Student: The target is an Asn/Gln amidotransferase domain-containing protein from unclassified Candidatus Nanohaloarchaea.

Target sequence: MDDSQIAEIAIQNQSDLSSEELAVRQANQVEGLQVNDEGEVESFNGDKKEILSQLVEKYEEMMGNVATNLIAEEMKNRDVEASELPEKLSEKI

Starting minibinder: SAAELLETVSLNLVEKIGKMPDKDVRKRLSKDLAGLLKRFAKETGDKRRVRRLFRQLRRKARKIENPEARREVLAALDRAEAEINQ

The predicted pose of the binder on its target:
């Protein structure tokens, strides 16, 4: 699964929990990540794990550990390998 | 507002927990739900609003199709409300 698809899983999970507009707005604050209004990644420029870690941190700042726990469970359900994930997510799989 | 976000997330989380087949995952997320509800109670400072949210959460929890998950979520809501009111 490529980097953009992994980021899109996290964004969609957050969209379902809070709102698409808020999830996308927070994702666009991550350096190296650009996301359209539909939650699709338009650009992913930088270290994979660093960008994904910053994305999860934005959501965790917003609503706490539940964001991280739900994202990790969705990654597990999608068979994303722990080795493709930042430590914040991989430790929960 | 912070209170509105916590309210929305709590309601959506009840639905998500009800669909989780893994009991250990449901237990972890139910603990997260209790934490969100404690934050909501602190943020709002309004006992009537807290009582209304718990009523809404229970209504949503009673619609959970999996009876084990339904019992677990309803029990978690009872415990969370008791902690908030003590």
């Amino acid at each position: 699964m490529d980097d953009s698809q992994i980021a899109e899983i996290a964004i969609q999970n957050q969209s379902d929990l809070s709102s698409e507009e808020l999830a996308v707005r927070q994702a666009n604050q991550v350096e190296g990540l650009q996301v359209n209004d539909e939650g699709e990644v338009e650009s992913f420029n930088g270290d994979k794990k660093e960008i994904l870690s910053q994305l999860v941190e934005k959501y965790e700042e917003m609503m706490g550990n539940v964001a991280t726990n739900l994202i990790a469970e969705e990654m597990k359900n999608r068979d994303v390998e722990a080795s493709e994930l930042p430590e914040k997510l991989s430790e929960k799989i | 507002s912070a209170a509105e976000l916590l309210e929305t997330v709590s309601l959506n989380l009840v639905e998500k927990i009800g669909k989780m087949p893994d009991k250990d995952v449901r237990k972890r997320l139910s603990k997260d739900l209790a934490g969100l509800l404690k934050r909501f109670a602190k943020e709002t400072g309004d006992k009537r609003r807290v009582r209304r949210l718990f009523r809404q959460l229970r209504r949503k929890a009673r619609k959970i199709e999996n009876p084990e998950a339904r019992r677990e979520v309803l029990a978690a809501l009872d415990r969370a409300e008791a902690e908030i009111n003590q």

Tutor: All the structures and binding effects here come from computation, not measurement.

Student: What does S30L do to the binder?

Tutor: It is predicted to be beneficial, and it becomes the baseline. Position 30 lies in helix 2, and neither serine nor leucine makes a lasting contact with the target. Leucine favors helices more than serine does, so it may steady the fold, but the contacts don't explain the gain.

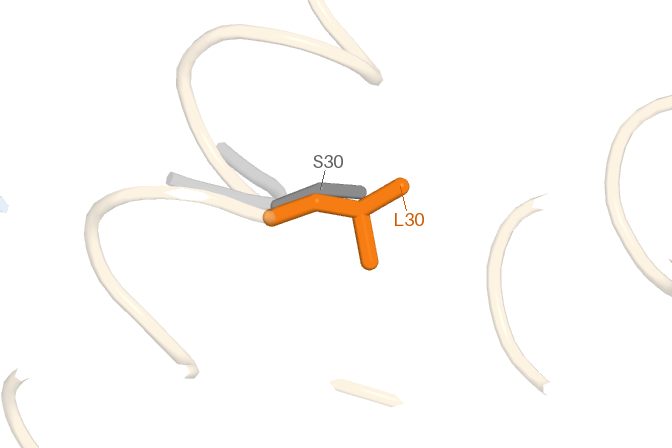
S30L, with no target residue near enough to draw; close-ups show the old side chain in gray, the new one in orange and target residues in blue. In every panel, a dashed line is a polar contact in that particular model; the text counts only contacts that most of the models share.

Student: What about adding A2M/A80T?

Tutor: That variant is expected to be a stronger binder, so both replacements join S30L in the baseline. Position 2 in helix 1 and position 80 in helix 4 have no steady hold on the target, before or after. However, the binder's Leu5 gains a hydrophobic contact with the target's Met63. That may account for the improvement, though neither replacement can be credited alone.

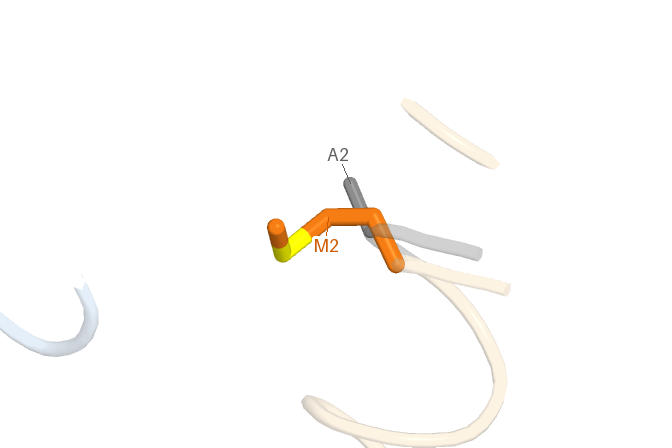
A2M, with no target residue close enough to show.

Student: And N66R?

Tutor: The prediction is neutral, and the baseline keeps Asn66. This loop residue engages the target as neither asparagine nor arginine, so the added positive charge apparently finds no partner there.

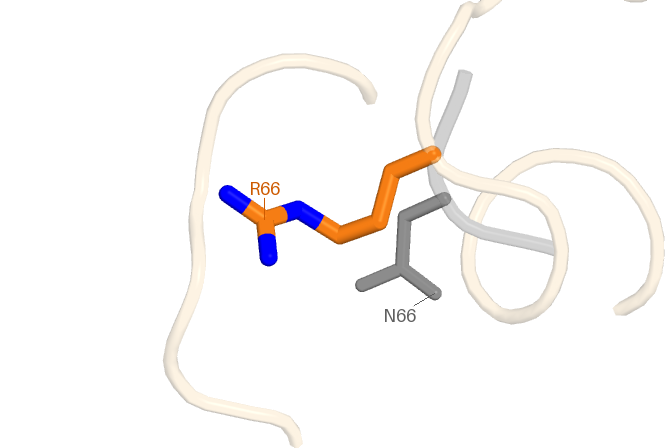
N66R, with no target residue within drawing range.

Student: How does R39Q fare?

Tutor: It is predicted to be deleterious. In the baseline, Arg39 in helix 2 donates a hydrogen bond to the backbone of the target's Met62. Glutamine makes no stable contact, and the binder's Leu5 also loses the target's Met63. Glutamine can donate hydrogen bonds too, but it is probably too short to reach. Arg39 stays.

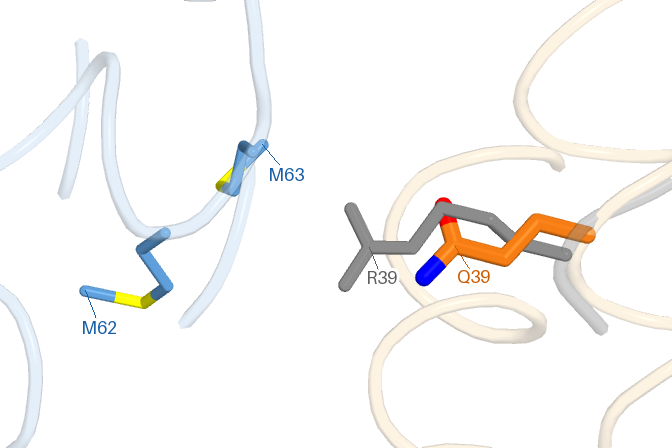
R39Q beside the target's Met62 and Met63.

Student: What happens with D24G?

Tutor: No real change in binding is predicted, and it is not carried forward. Neither Asp24 in helix 2 nor the glycine holds on to the target. Glycine often destabilizes a helix, but this position seems to tolerate it.

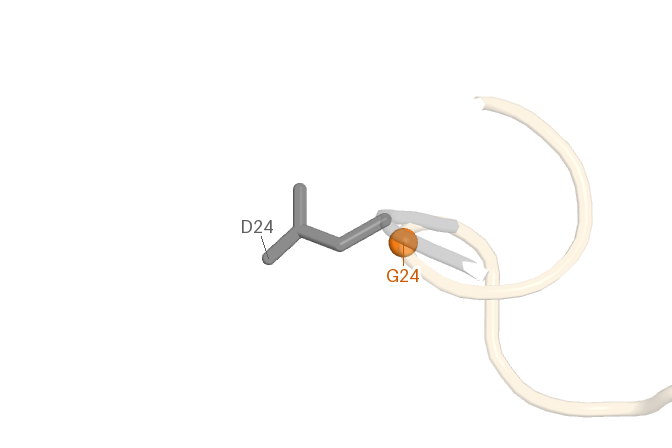
D24G, with no target residue nearby to draw.

Student: Suppose the two replacements L5V/D24G go in together.

Tutor: The pair is predicted to be neutral, leaving the baseline as it is. Leu5 in helix 1 rests against the target's Leu22, Met62 and Met63. The shorter valine keeps Leu22 and Met63 but loses Met62, while Gly24 again has no partner. Since D24G alone is also neutral, a smaller hydrophobic residue seems acceptable at position 5 in this setting.

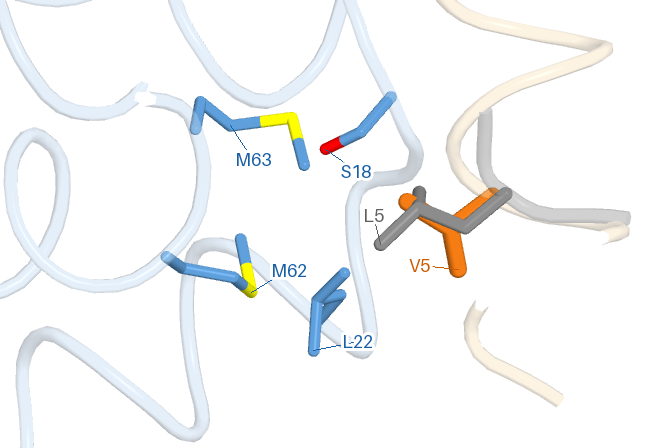
L5V with the target's Ser18, Leu22, Met62 and Met63.

Student: What is the effect of K42R?

Tutor: It is expected to bind about as well as the baseline, which retains Lys42. The replacement preserves the positive charge at this helix 2 position, and neither side chain forms a persistent contact with the target.

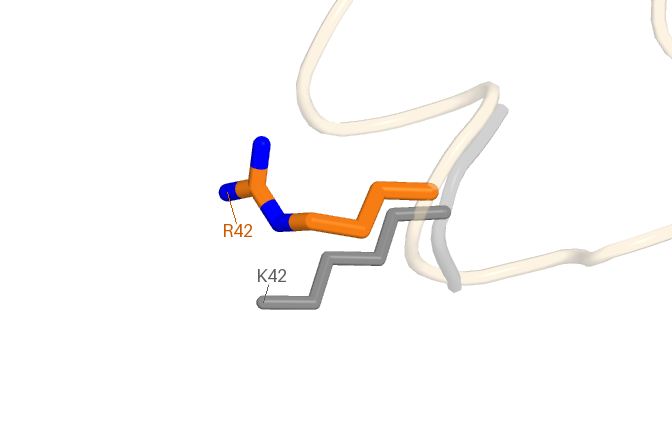
K42R, with no target residue close enough to appear.

Student: And L36F?

Tutor: This variant is expected to be a much weaker binder and is set aside. Leu36 in helix 2 lies against the target's Val66. Phenylalanine keeps that contact and also reaches the target's Met63, so the contacts alone don't explain the drop. One inference is that the site suits leucine's shape and accommodates a rigid ring poorly. Touching more of the target need not mean fitting it better.

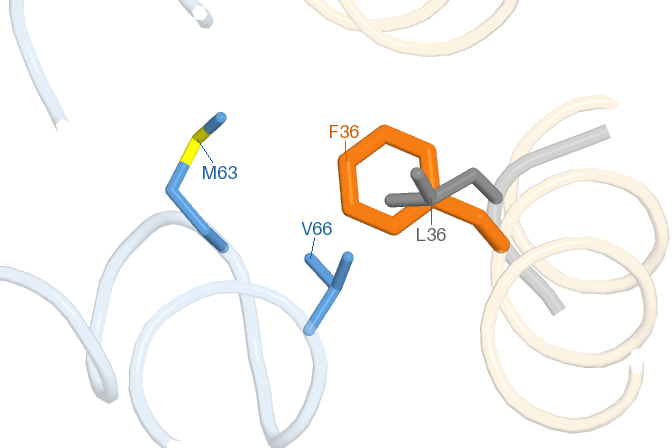
L36F next to the target's Met63 and Val66.

Student: How about R28M/F40W?

Tutor: Together they are predicted to be deleterious, and neither is kept. Both are in helix 2. Methionine leans on the target's Asn69 as Arg28 does, and position 40 has no regular contact as phenylalanine or tryptophan. The losses are in helix 1, where the binder's Leu5 parts from the target's Met63, and its Leu13 from the target's Leu70. Removing the charge or adding the larger ring may shift how the helices sit, but this variant can't separate the two.

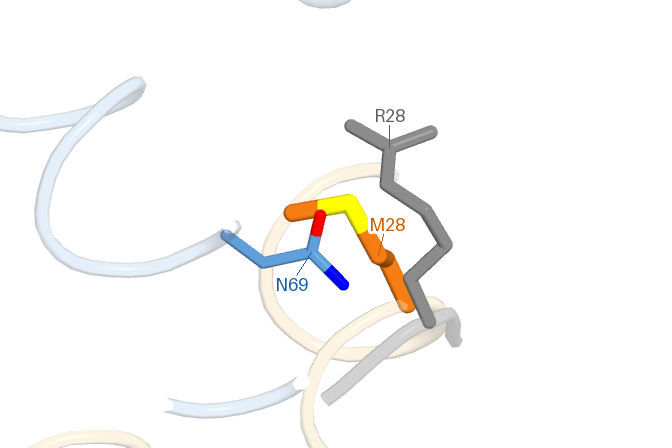
R28M alongside the target's Asn69.

Student: What does L5V/R28M give?

Tutor: A weaker predicted binder, so the baseline stands. Met28 still meets the target's Asn69, but Val5 now touches only the target's Leu22. The binder's Met2 picks up the target's Met62, while its Leu13 again loses the target's Leu70. Valine is tolerated alongside D24G, and both variants with R28M lose that Leu70 contact, so suspicion falls on R28M. Without a variant carrying it alone, that remains an inference.

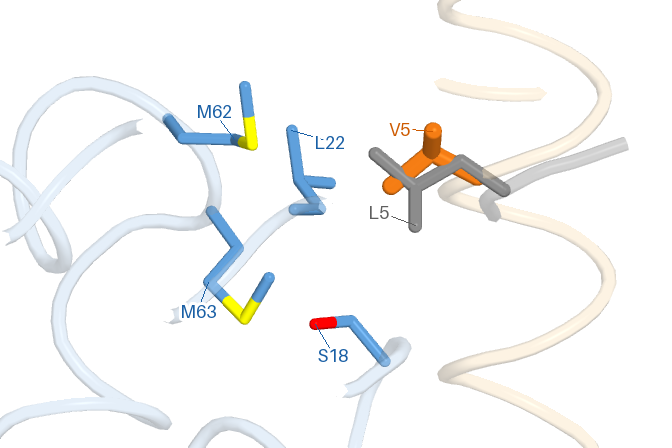
L5V, made here with R28M, facing the target's Ser18, Leu22, Met62 and Met63.

Student: What about M20F/P67E?

Tutor: The combination is predicted to be deleterious and is not adopted. Met20, in a binder loop, touches the target's Glu73, and phenylalanine there adds the target's Leu70. The binder's Arg28 also gains a salt bridge to Glu73. Against that, the binder's Leu5 loses the target's Met63. Position 67 in helix 4 has no firm contact either way, though removing its proline could loosen the fold. Either replacement could carry the cost, and the new contacts evidently don't offset it.

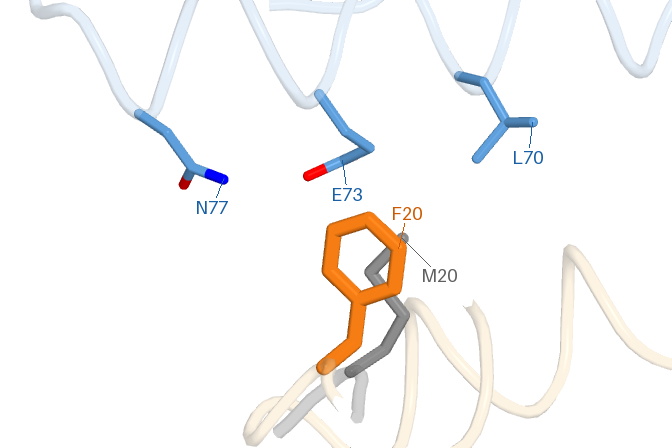
M20F near the target's Leu70, Glu73 and Asn77.

Student: And L5G/L13Y?

Tutor: That pair is predicted to be strongly deleterious, and both leucines stay. In the baseline, these helix 1 residues cover much of the target's hydrophobic surface: Leu5 meets Leu22, Met62 and Met63, and Leu13 meets Val66 and Leu70. The variant can't be placed reliably on the target, so its contacts are unknown. Glycine removes a side chain and tyrosine brings a bulky ring with a hydroxyl, and either could spoil the fit.

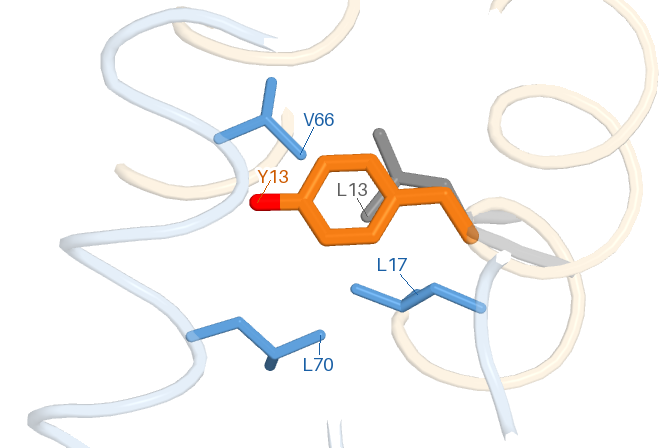
L13Y with the target's Leu17, Val66 and Leu70.

Student: How does R39S compare with the baseline?

Tutor: It is expected to be a far weaker binder, so Arg39 remains. As with glutamine, the hydrogen bond to the backbone of the target's Met62 disappears, and the binder's Leu5 loses the target's Met63. Serine is shorter still and fares worse, which suggests that arginine's reach matters, perhaps along with its charge.

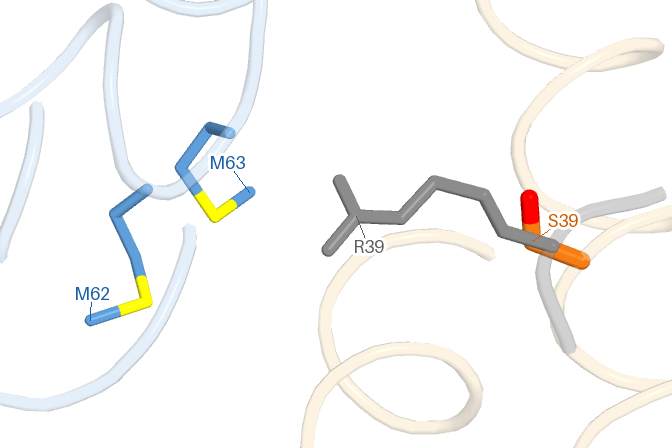
R39S beside the target's Met62 and Met63.

Student: What happens with L5I/L36I?

Tutor: Binding is predicted to weaken, and the baseline is unchanged. Ile5 keeps the target's Leu22 and Met63 but loses Met62. Ile36 only grazes the target's Met63 and Val66, whereas Leu36 sits squarely against Val66. Isoleucine matches leucine in size but branches closer to the backbone. Because Ile5 has the same partners as the tolerated valine in L5V/D24G, position 36 is the likelier cause, though it isn't isolated.

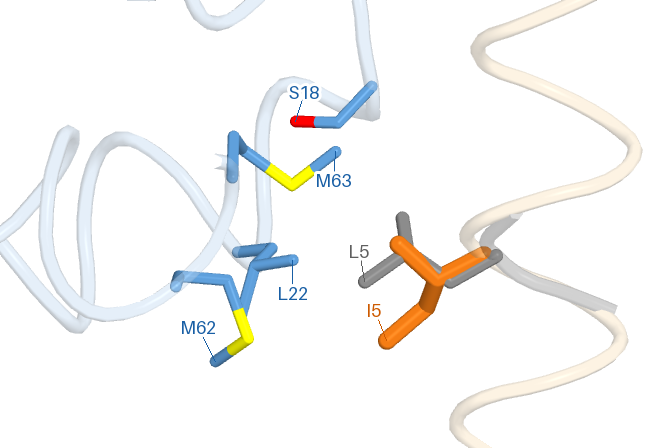
L5I with the target's Ser18, Leu22, Met62 and Met63.

Student: And R59A?

Tutor: A neutral effect is predicted, and the baseline keeps Arg59. This helix 3 position has no sustained contact with the target as arginine or alanine. Unlike Arg39, this arginine seems dispensable, presumably because it has no partner across the interface.

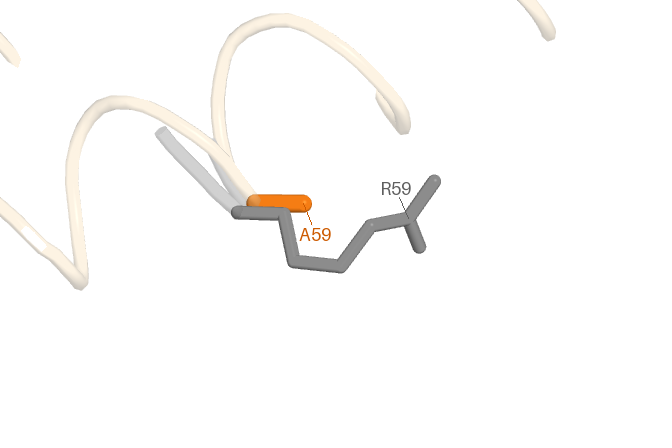
R59A, with no target residue near enough to show.

Student: What does L5F/L36M do?

Tutor: It is predicted to be highly deleterious, and neither replacement is retained. Phe5 keeps the target's Leu22, Met62 and Met63 and adds Ser18, while Met36 still contacts the target's Val66. No partner is lost, so the contacts don't account for the result. The ring may crowd position 5, or flexible methionine may fill position 36 less well than leucine.

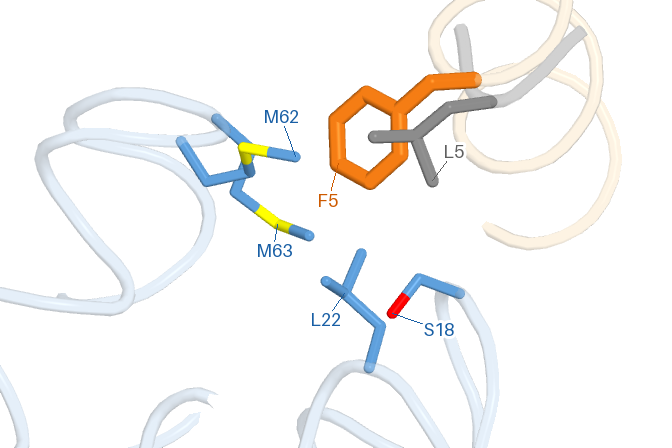
L5F among the target's Ser18, Leu22, Met62 and Met63.

Student: Which design comes out best overall?

Tutor: The one carrying A2M/S30L/A80T. It is expected to be a much stronger binder than the starting design, and its interface is modelled with confidence. None of these residues makes a steady contact with the target, so their benefit is probably indirect.

Final sequence: SMAELLETVSLNLVEKIGKMPDKDVRKRLLKDLAGLLKRFAKETGDKRRVRRLFRQLRRKARKIENPEARREVLAALDRTEAEINQ

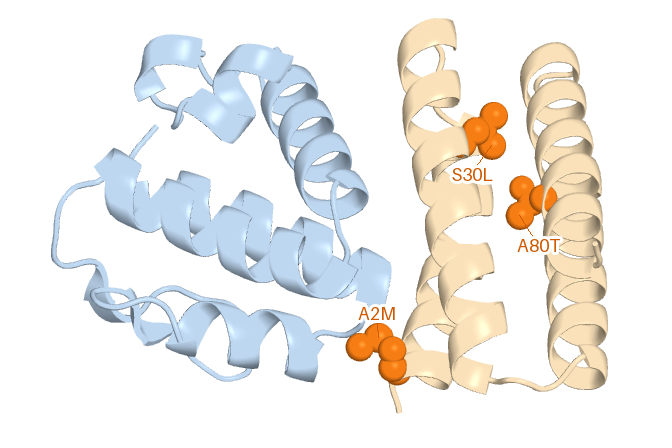
The whole final complex, with the target in pale blue, the binder in pale orange and the side chains that differ from the start as orange spheres.

Student: So what does this target want from a binder?

Tutor: The predictions favor aliphatic side chains on helices 1 and 2, set against the target's helical surface. The binder's Leu5 covers Leu22, Met62 and Met63, its Val9 covers Leu17, Ser18 and Met63, and its Leu13, Leu29 and Leu36 share Val66 and Leu70. Leucine looks best at position 36, while position 5 can accept valine in at least one setting.

Hydrogen bonds accompany that core. The best supported runs from the binder's Arg39 to the backbone of the target's Met62. The binder's Asn12 also bonds to the backbone of the target's Asp16 and Leu17, and its Asp32 to the target's Asn69. Around them, the binder's Lys16 meets the target's Asp16, Leu17 and Leu70, its Arg28 meets Asn69, and its Met20 and Val25 meet Glu73. Of these, Asn12, Lys16, Val25 and Asp32 are never varied, like Val9 and Leu29, so their preferences are read from the structure alone.

The predictions argue against shorter side chains at position 39 and against phenylalanine at 36. They also counsel caution with methionine at 28, glycine at 5 and aromatic rings at 5, 13 or 20, though that evidence comes only from paired replacements. They favor preserving the aliphatic fit and the reach of Arg39, and looking for gains in the residues that support the binding helices.